# A helical minibinder against alpha-monoglucosyldiacylglycerol synthase

A loop phenylalanine, offering both its ring and its backbone to a partner, marked this site on alpha-monoglucosyldiacylglycerol synthase from Actinomycetaceae. All structures and effects described here were computed, so they remain plausible predictions without experimental confirmation.

Target sequence: MRIVLVSDTFRPTMGGIETQVGALADHLHARGHDIVVLTCTPKGDALSTSPYPVLRSSWRNPFNAPIDPKAPRRFTDFIRRFNPDVVHYHMGELTPVVQSVLLNLKDSRIPQVVTVHSLWDPRVTIPAFRAIARRTGLSKAPIIWTGVSELVNEQIRQVLGPNICVSTLHNGVDVAPWQRPPVAHQGIVAVTATRFAPRKRVDALIDILSETRRRWDSYSRGHAGDFPLRAVVAGEGPLFDGVQRRVERSELGNWLLLPGRLSAAQLQDLYARSDIFLAPSVKESASIAGREALASGLAVMTRSQSGLAEVVENDLNGWCLDNDDEMIEALVSVLEAPAQLEPIHEHNRSEEFPFTWEKVIEATENYYRRAQELASAGA

Starting 68-residue binder: LIPAWFIYMMKLLLIKQMALAMEDVDANADFSEEEKERRKRKIIRGYKKFYLEVFGSTDDFYELFSLF

Structure prediction before any mutation:
């Protein structure tokens, strides 16, 4: 098929949207599709090239903001001249270029698919998007809507109306480097890899770990051994130095390690010697990190409010936990009866991983066929 | 030429980016309160100057910032 991908942000910028759209483009190209990417991200190092055209409309600015007022017209005009078999829009929260191109083309006969990668702010962006959608009639346009999770899909319905048909397009994982043989180790190792920012709830994670130790000490009279938990909280960010001092000033430093940012290879090595992935965040559209942990065979503890919870089933591949107290209780329970991890680890290592790029591409191609049917039916 | 909603979304993008940069300053434990305020004023000044260049006015700059 002749496929146009539209994304305000793309390689070489690092991030979740950029990584997913880049991998999607690579896999669609490898299946023999004719791909063109339209983006506002400037070209990076000239040594890196793409096997498909990447058309860039970028505007130099001191803040590297992906803003180019000329891009909506340029991309709309290109798409009309190119006459693709499908246009696939990759939308975040504040992605005005792809949103403008969508609005320019919404009533066209060109088959159209949208994927929303981000949660939208309920106080600011959802009301603004709802107003725009009502004014433009966007909900009536012949468009296939997808979100990266049901949590995102619900926000699409809040904007476009409760009767909009919207389906999930999962984030893909390159599973091979994560599927390493488990390395024998003493005790139970819990890991987190996240940016040290307030929205990731890193301070709450430290509170959870501290209270887990406190409850273990309360329950452990007559226990023969030391506290069996080791924790590794990898990452960097504005909270790192404060968290590091907090850990160093307390007995947490005896069993909780803060290694800073780890490379992908270092993280894969760490997961091979780990048992539990802790995901304390509540504002997650989907979790690539949580999917990577599942691919590594780890049991995942996540909050029920997170998009990650949609791929975690209690006692099967991890636990969905309604609050921090339940996460503490789950940790203490595992420390008291570590054998309960064995069937979870066995399941996670033995089951076919459901979020491979092969499966995501098959789903994507199915949505493209549905978009073609929808555009023909409106004829 | 450029729809009013596109301009509004571009304004929100810049303001949110500024707000996140200011959060990073506030979260830095190595900065005194005076250093935090100094760095935040510098961030606001830079973003406000660029906002004026892009949009031709700063009349709504602080109103939109108050949303974050």
């Amino acid at each position: 098929m002749r496929i146009v991908l539209v994304s305000d942000t793309f390689r070489p910028t690092m991030g979740g949207i950029e990584t997913q759209v880049g991998a999607l483009a690579d896999h669609l190209h490898a299946r023999g599709h004719d791909i063109v990417v339209l983006t506002c991200t400037p070209k990076g190092d000239a040594l890196s090239t793409s096997p498909y055209p990447v058309l860039r409309s970028s505007w130099r600015n001191p803040f590297n903001a992906p803003i180019d007022p000329k891009a909506p017209r340029r991309f709309t005009d290109f798409i009309r001249r190119f006459n693709p078999d499908v246009v696939h829009y990759h939308m975040g929260e504040l992605t005005p270029v792809v949103q403008s191109v969508l609005l320019n083309l919404k009533d066209s006969r060109i088959p159209q698919v949208v994927t929303v990668h981000s949660l939208w702010d309920p106080r600011v962006t959802i009301p603004a998007f709802r107003a725009i959608a009502r004014r433009t009639g966007l909900s009536k346009a012949p468009i296939i809507w997808t979100g990266v999770s049901e949590l995102v899909n619900e926000q699409i319905r809040q904007v476009l109306g409760p009767n909009i048909c919207v389906s999930t397009l999962h984030n893909g994982v390159d599973v091979a480097p994560w599927q390493r043989p488990p390395v024998a180790h003493q005790g139970i190792v819990a890991v987190t890899a996240t940016r040290f920012a307030p929205r990731k709830r890193v301070d709450a994670l430290i509170d959870i770990l501290s209270e887990t130790r406190r409850r273990w000490d309360s329950y452990s009279r007559g226990h023969a051994g030391d506290f069996p938990l080791r924790a590794v909280v990898a990452g960097e960010g504005p909270l790192f130095d404060g968290v590091q001092r907090r850990v160093e000033r307390s007995e947490l430093g005896n069993w909780l390690l803060l290694p800073g940012r780890l490379s992908a290879a270092q993280l894969q090595d760490l997961y091979a010697r780990s048992d539990i992935f802790l995901a304390p965040s509540v504002k997650e559209s989907a979790s690539i990190a949580g999917r990577e942990a599942l691919a590594s065979g780890l049991a995942v503890m996540t909050r029920s409010q997170s998009g990650l919870a949609e791929v975690v089933e209690n006692d099967l591949n991890g636990w969905c936990l309604d609050n921090d107290d339940e996460m503490i209780e789950a940790l203490v329970s595992v420390l008291e009866a570590p054998a309960q991890l064995e069937p979870i680890h066995e399941h996670n290592r033995s089951e076919e991983f459901p979020f491979t790029w092969e499966k995501v591409i098959e789903a994507t191609e199915n949505y493209y066929r549905r978009a073609q049917e929808l555009a023909s039916a409106g004829a | 030429l450029i729809p009013a909603w596109f301009i509004y979304m571009m304004k929100l993008l810049l303001i949110k980016q500024m707000a996140l940069a200011m959060e990073d300053v506030d979260a830095n434990a190595d900065f005194s309160e005076e250093e935090k305020e100094r760095r935040k004023r510098k961030i606001i000044r830079g973003y406000k100057k660029f906002y004026l260049e892009v949009f031709g006015s700063t009349d709504d700059f602080y109103e939109l910032f108050s949303l974050f």

The binder's first helix lay across a largely hydrophobic surface that included the target's I67, L94, P96 and I132, and formed salt bridges with its E93 and R195. The second helix covered the target loop carrying that phenylalanine, F63. Each variant was compared with the parent sequence, meaning the best design up to that point.

## Along the first helix

L14S, midway along the binder's first helix, was predicted to destabilize the complex. The leucine had only grazed the target's A65, whereas serine settled against F63, and the binder's Q17 lost its hydrogen bond to the F63 backbone. A small polar side chain may have altered how this loop sat against the helix.

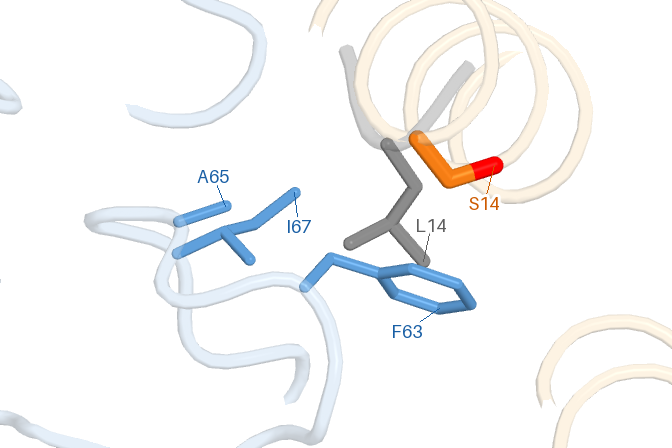
L14S near the target's F63, A65 and I67, with the old side chain in gray, the new one in orange and target residues in blue. In every panel, a dashed line is a polar contact in that particular model; the text follows the consensus of the predictions, so the two can differ.

L1D, at the binder's amino terminus, left predicted affinity essentially unchanged. Neither leucine nor aspartate held a lasting contact with the target, which probably explains why the added charge mattered so little.

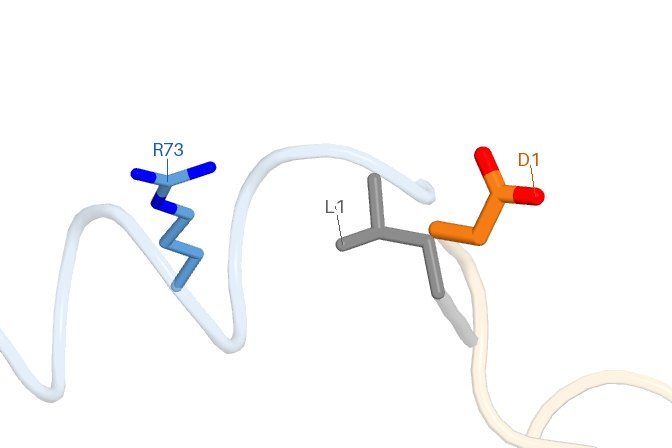
L1D shown with the target's R73.

W5L, near the start of the first helix, was also expected to leave affinity about the same. Tryptophan had rested on the target's Q99, S100, L103 and I132, while leucine reached only I132. Other contacts came and went, without clearly explaining why losing the ring was tolerated.

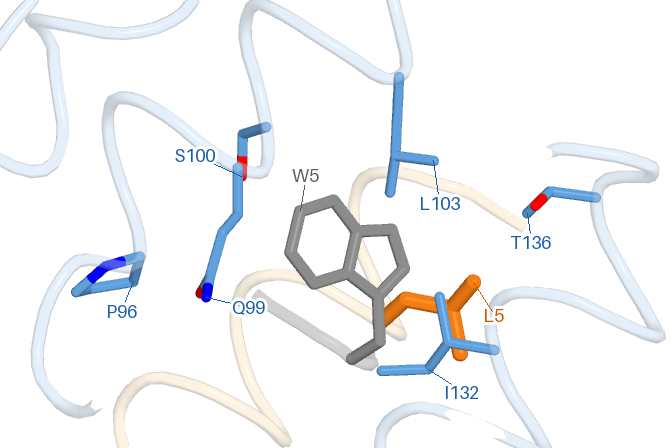
W5L among the target's P96, Q99, S100, L103, I132 and T136.

L13E, in the middle of the helix, was predicted to destabilize the complex severely. Leucine had nestled against the target's I67 and L94, and with glutamate the binder could not be placed reliably. The likely cause was the cost of burying a carboxylate among aliphatic side chains. The starting design remained the parent sequence.

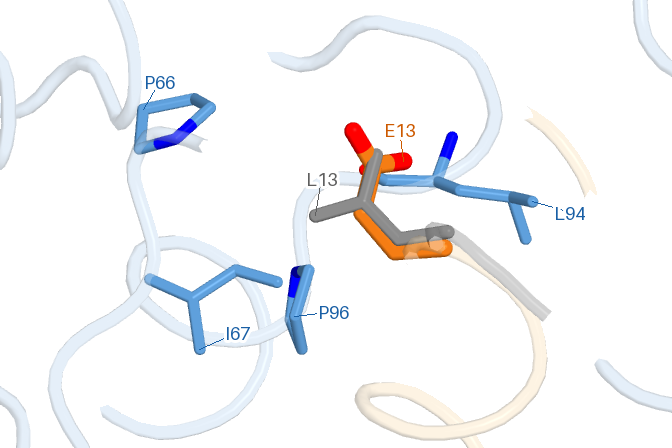
L13E with the target's P66, I67, L94 and P96.

## The loop after the first helix

D30S, in this binder loop, was expected to enhance affinity greatly. Aspartate had formed a salt bridge with the target's R245 but also sat near the negative charge of its D241. Serine hydrogen-bonded to both, suggesting that relief from repulsion outweighed the lost ion pair. Far away, the binder's L1 and I2 gained packing, and its W5 gained a hydrogen bond to the target's Q99. This variant became the parent sequence.

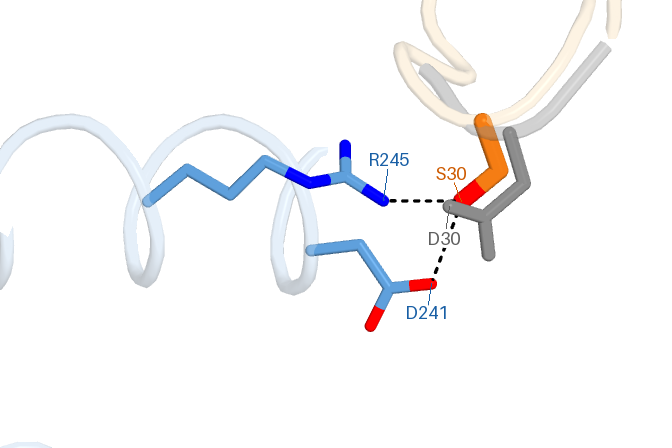
D30S beside the target's D241 and R245.

## The hydrophobic face and amino terminus

L13I, back in the first helix, was predicted to reduce affinity. Isoleucine kept leucine's contact with the target's L94 and added P96, so local packing did not explain the loss. The binder's L1 and I2 did lose contacts, perhaps reflecting a shift of the helix.

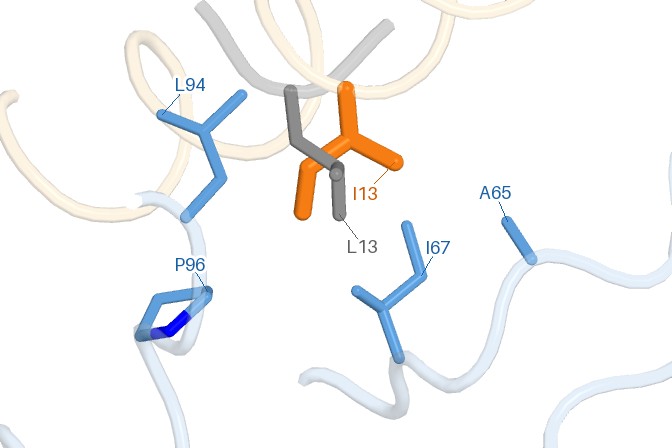
L13I with the target's A65, I67, L94 and P96.

Y8Q, in the same helix, was predicted to destabilize the complex strongly. Tyrosine had merely brushed the target's A128, and glutamine found no regular partner, a small difference for so large an effect. The binder's first two residues again lost packing, so the ring may have helped organize this end of the helix.

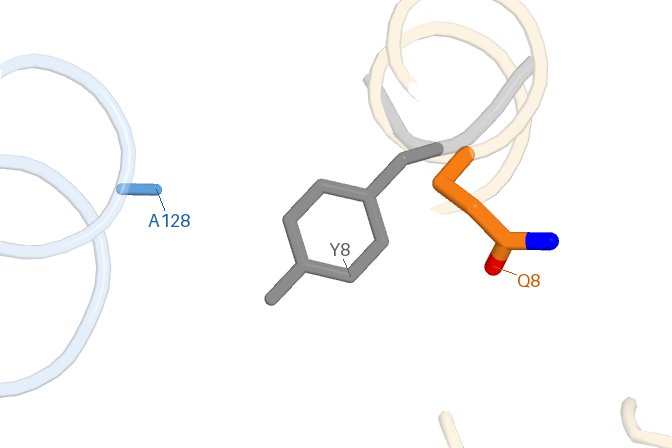
Y8Q next to the target's A128.

W5Y was predicted to stabilize the complex and was carried forward with D30S. Like tryptophan in the parent sequence, tyrosine hydrogen-bonded to the target's Q99 and lay against L103, A128, F129 and I132, but it also packed against Q99 itself. The smaller ring with its polar tip may have better fitted this hydrophobic pocket bordered by an amide.

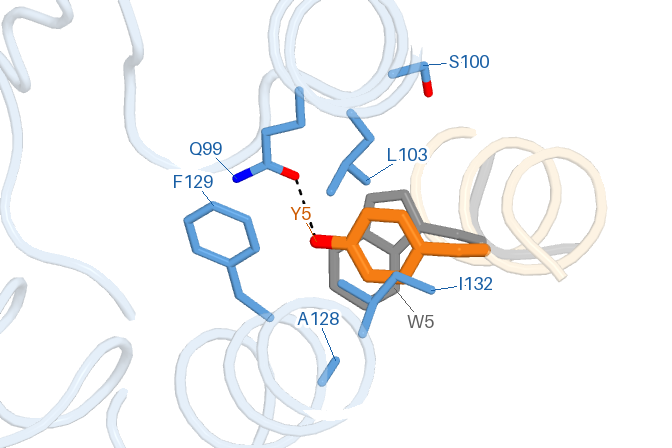
W5Y among the target's Q99, S100, L103, A128, F129 and I132.

One helical turn along, M9Y was expected to reduce affinity sharply. Methionine had touched the target's L94 and P96; tyrosine kept P96 but left L94 for Q99, F129 and I132. Those residues already surrounded the binder's Y5, so a second rigid ring may have crowded the pocket. Consistent with that, the binder's L1 lost its contacts.

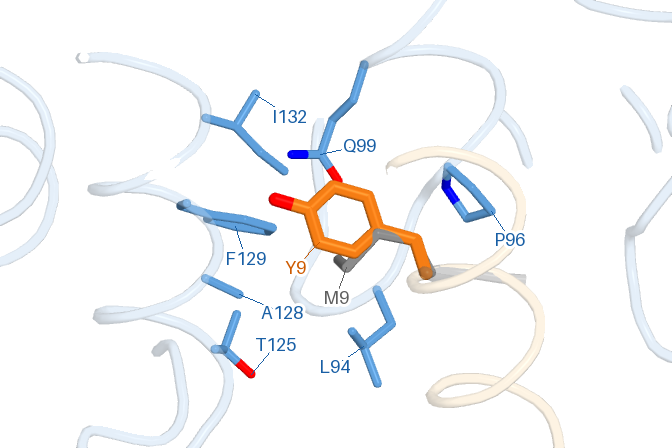
M9Y with the target's L94, P96, Q99, T125, A128, F129 and I132.

L1S made no appreciable difference to the predicted stability of the complex. The terminal leucine by now leaned on the target's I132 and R135, which serine scarcely reached. Packing by this presumably mobile chain end apparently contributed little, and leucine was retained.

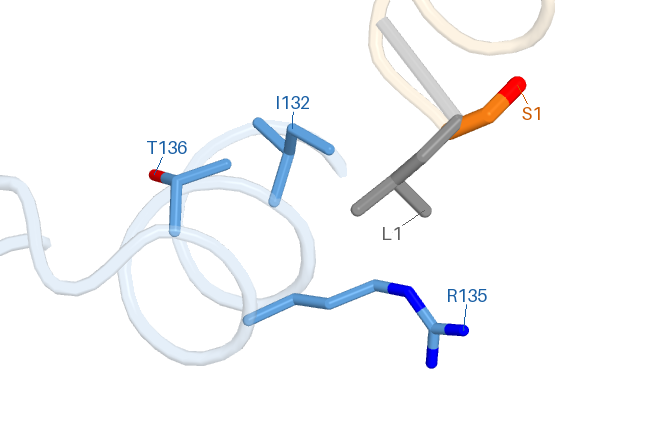
L1S near the target's I132, R135 and T136.

## The target's F63 loop and Q99 pocket

Y47M, in the binder's second helix, was expected to leave affinity much as it was. Tyrosine had lain against the target's F63, and methionine reached both F63 and P62. A flexible nonpolar chain seemed an adequate substitute for the ring, although the binder's Q17 lost its hydrogen bond to that loop. The change was not kept.

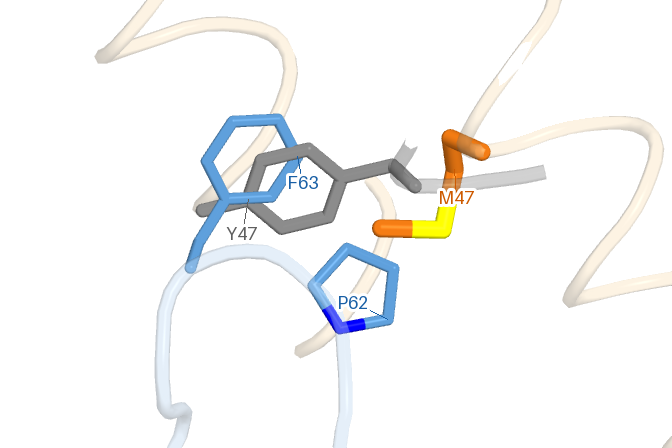
Y47M beside the target's P62 and F63.

Y5L, in the first helix, was predicted to destabilize the complex greatly. Leucine kept only the target's I132, giving up the Q99 hydrogen bond and the rest of the pocket. Leucine had been tolerated here earlier, but it then replaced a tryptophan that lacked this hydrogen bond, in a binder without D30S. The cost probably depended on how well the outgoing ring was seated.

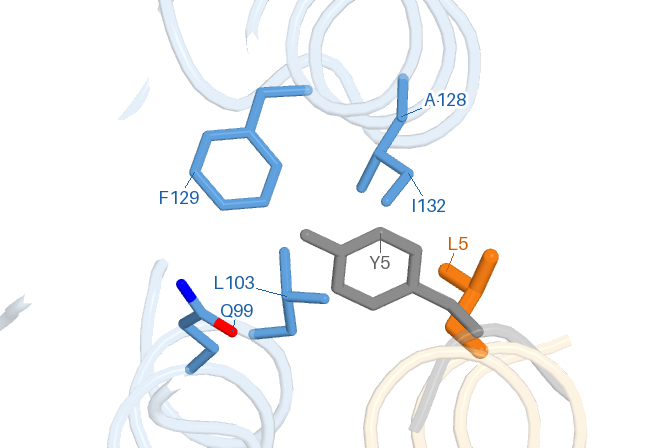
Y5L among the target's Q99, L103, A128, F129 and I132.

## The proline-rich surface and its flanks

L1S/F6A/L13V, spanning the terminus and first helix, had no clear net effect on predicted affinity. Serine only skimmed leucine's target partners, I132 and R135. Phenylalanine had covered the target's P69, P72, P96, V97 and S100, whereas alanine just grazed P96 and S100. Valine retained the target's I67, L94 and P96 but lost P66. The binder's M10 spread onto the target's D68 and P72, possibly compensating. Individual effects could have offset one another, and the parent sequence stood.

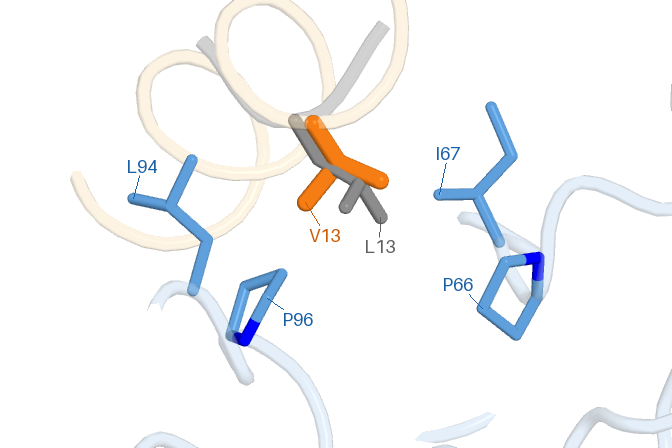
L13V with the target's P66, I67, L94 and P96.

Y47I, in the second helix, was predicted neither to stabilize nor to destabilize the complex, and was not adopted. Like methionine, isoleucine kept tyrosine's contact with the target's F63 and added P62. This again suggested that nonpolar bulk sufficed here.

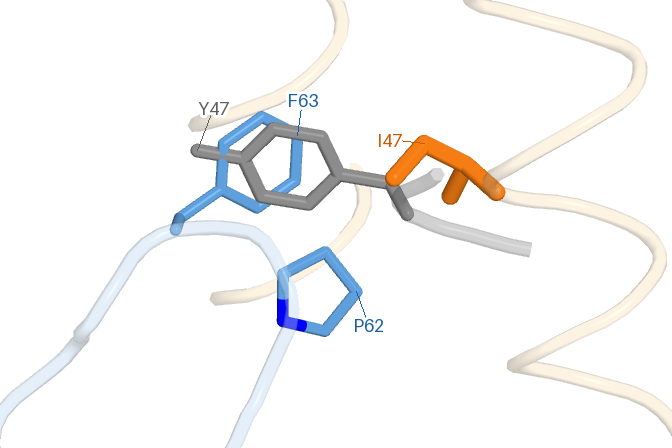
Y47I beside the target's P62 and F63.

A29T, next to S30 in the binder's loop, left expected affinity about level. Alanine already hydrogen-bonded to the target's R245 through its backbone, and threonine bonded to the same arginine. With no new partner, the hydroxyl seemed to add little, and alanine stayed.

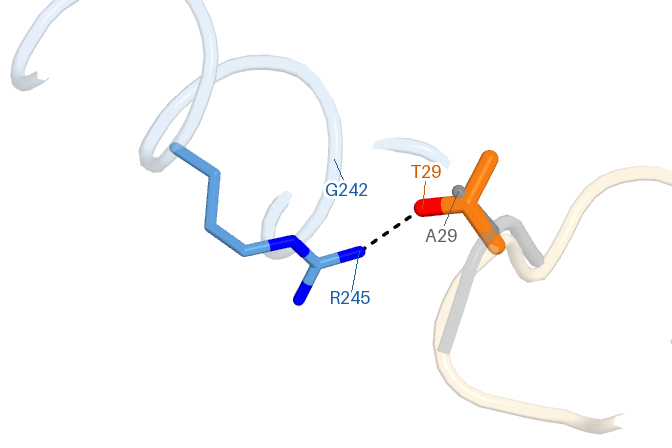
A29T near the target's G242 and R245.

F6G/M22V/F50T, with two changes in the first helix and one in the second, was expected to enhance affinity and became the parent sequence. Glycine gave up the ring's broad packing, keeping only glancing contact with the target's P96 and S100. Neither residue at position 22 engaged the target consistently. At position 50, threonine kept the target's F63 but lost W59 and N61.

Meanwhile, the binder's I7 reached the target's P69, and its M10 reached D68 and P72. Removing bulk may have let these neighbors settle closer, but no single change could be credited.

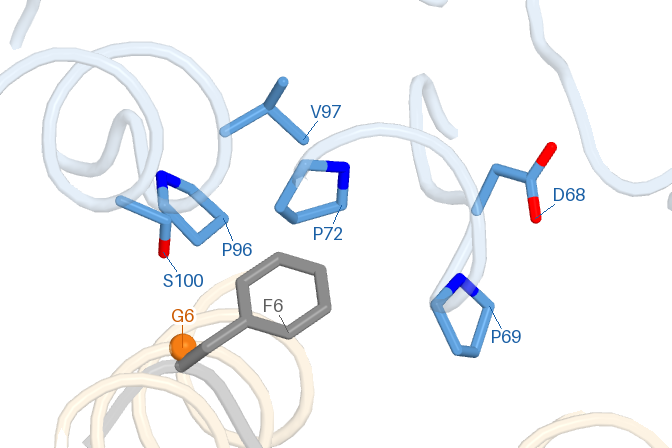
F6G with the target's D68, P69, P72, P96, V97 and S100.

## The whole interface

The best design of the series carried W5Y/F6G/M22V/D30S/F50T. It was predicted to form a far more stable complex than the starting design, with a confidently modelled interface.

Final binder sequence: LIPAYGIYMMKLLLIKQMALAVEDVDANASFSEEEKERRKRKIIRGYKKTYLEVFGSTDDFYELFSLF

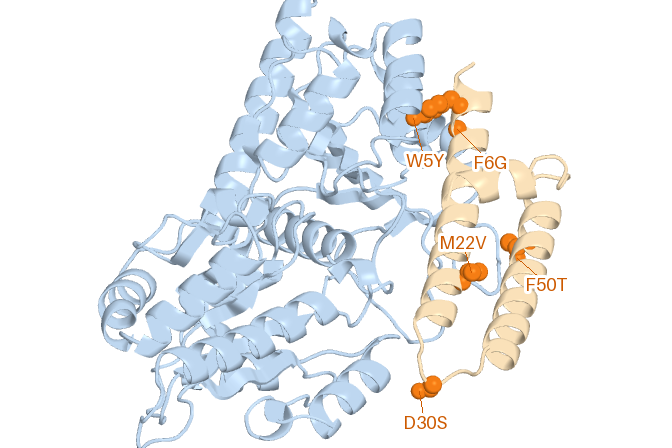
The final complex, with the target in pale blue, the binder in pale orange and side chains that differ from the start as orange spheres.

The predictions favored an interface carried mainly by the binder's first helix. Position 5 did best with tyrosine, which occupied a hydrophobic pocket and hydrogen-bonded to the target's Q99. Leucine 13 suited the target's I67 and L94, and flexible methionine 9 suited its P96. In the following loop, neutral serine 30 was preferred beside the target's D241. The binder's K16 and D24 kept their salt bridges to the target's E93 and R195, though neither was varied.

Binder position 47 accepted aromatic or aliphatic side chains against the target's F63, and positions 1 and 29 tolerated the changes tried. Smaller residues at 6, 22 and 50 were favored as a set. The predictions argued against acids at 13 or 30, isoleucine at 13, tyrosine at 9, leucine in place of Y5, and polar replacements such as glutamine for Y8 or serine for L14, even though those last two residues had made little direct contact when tested.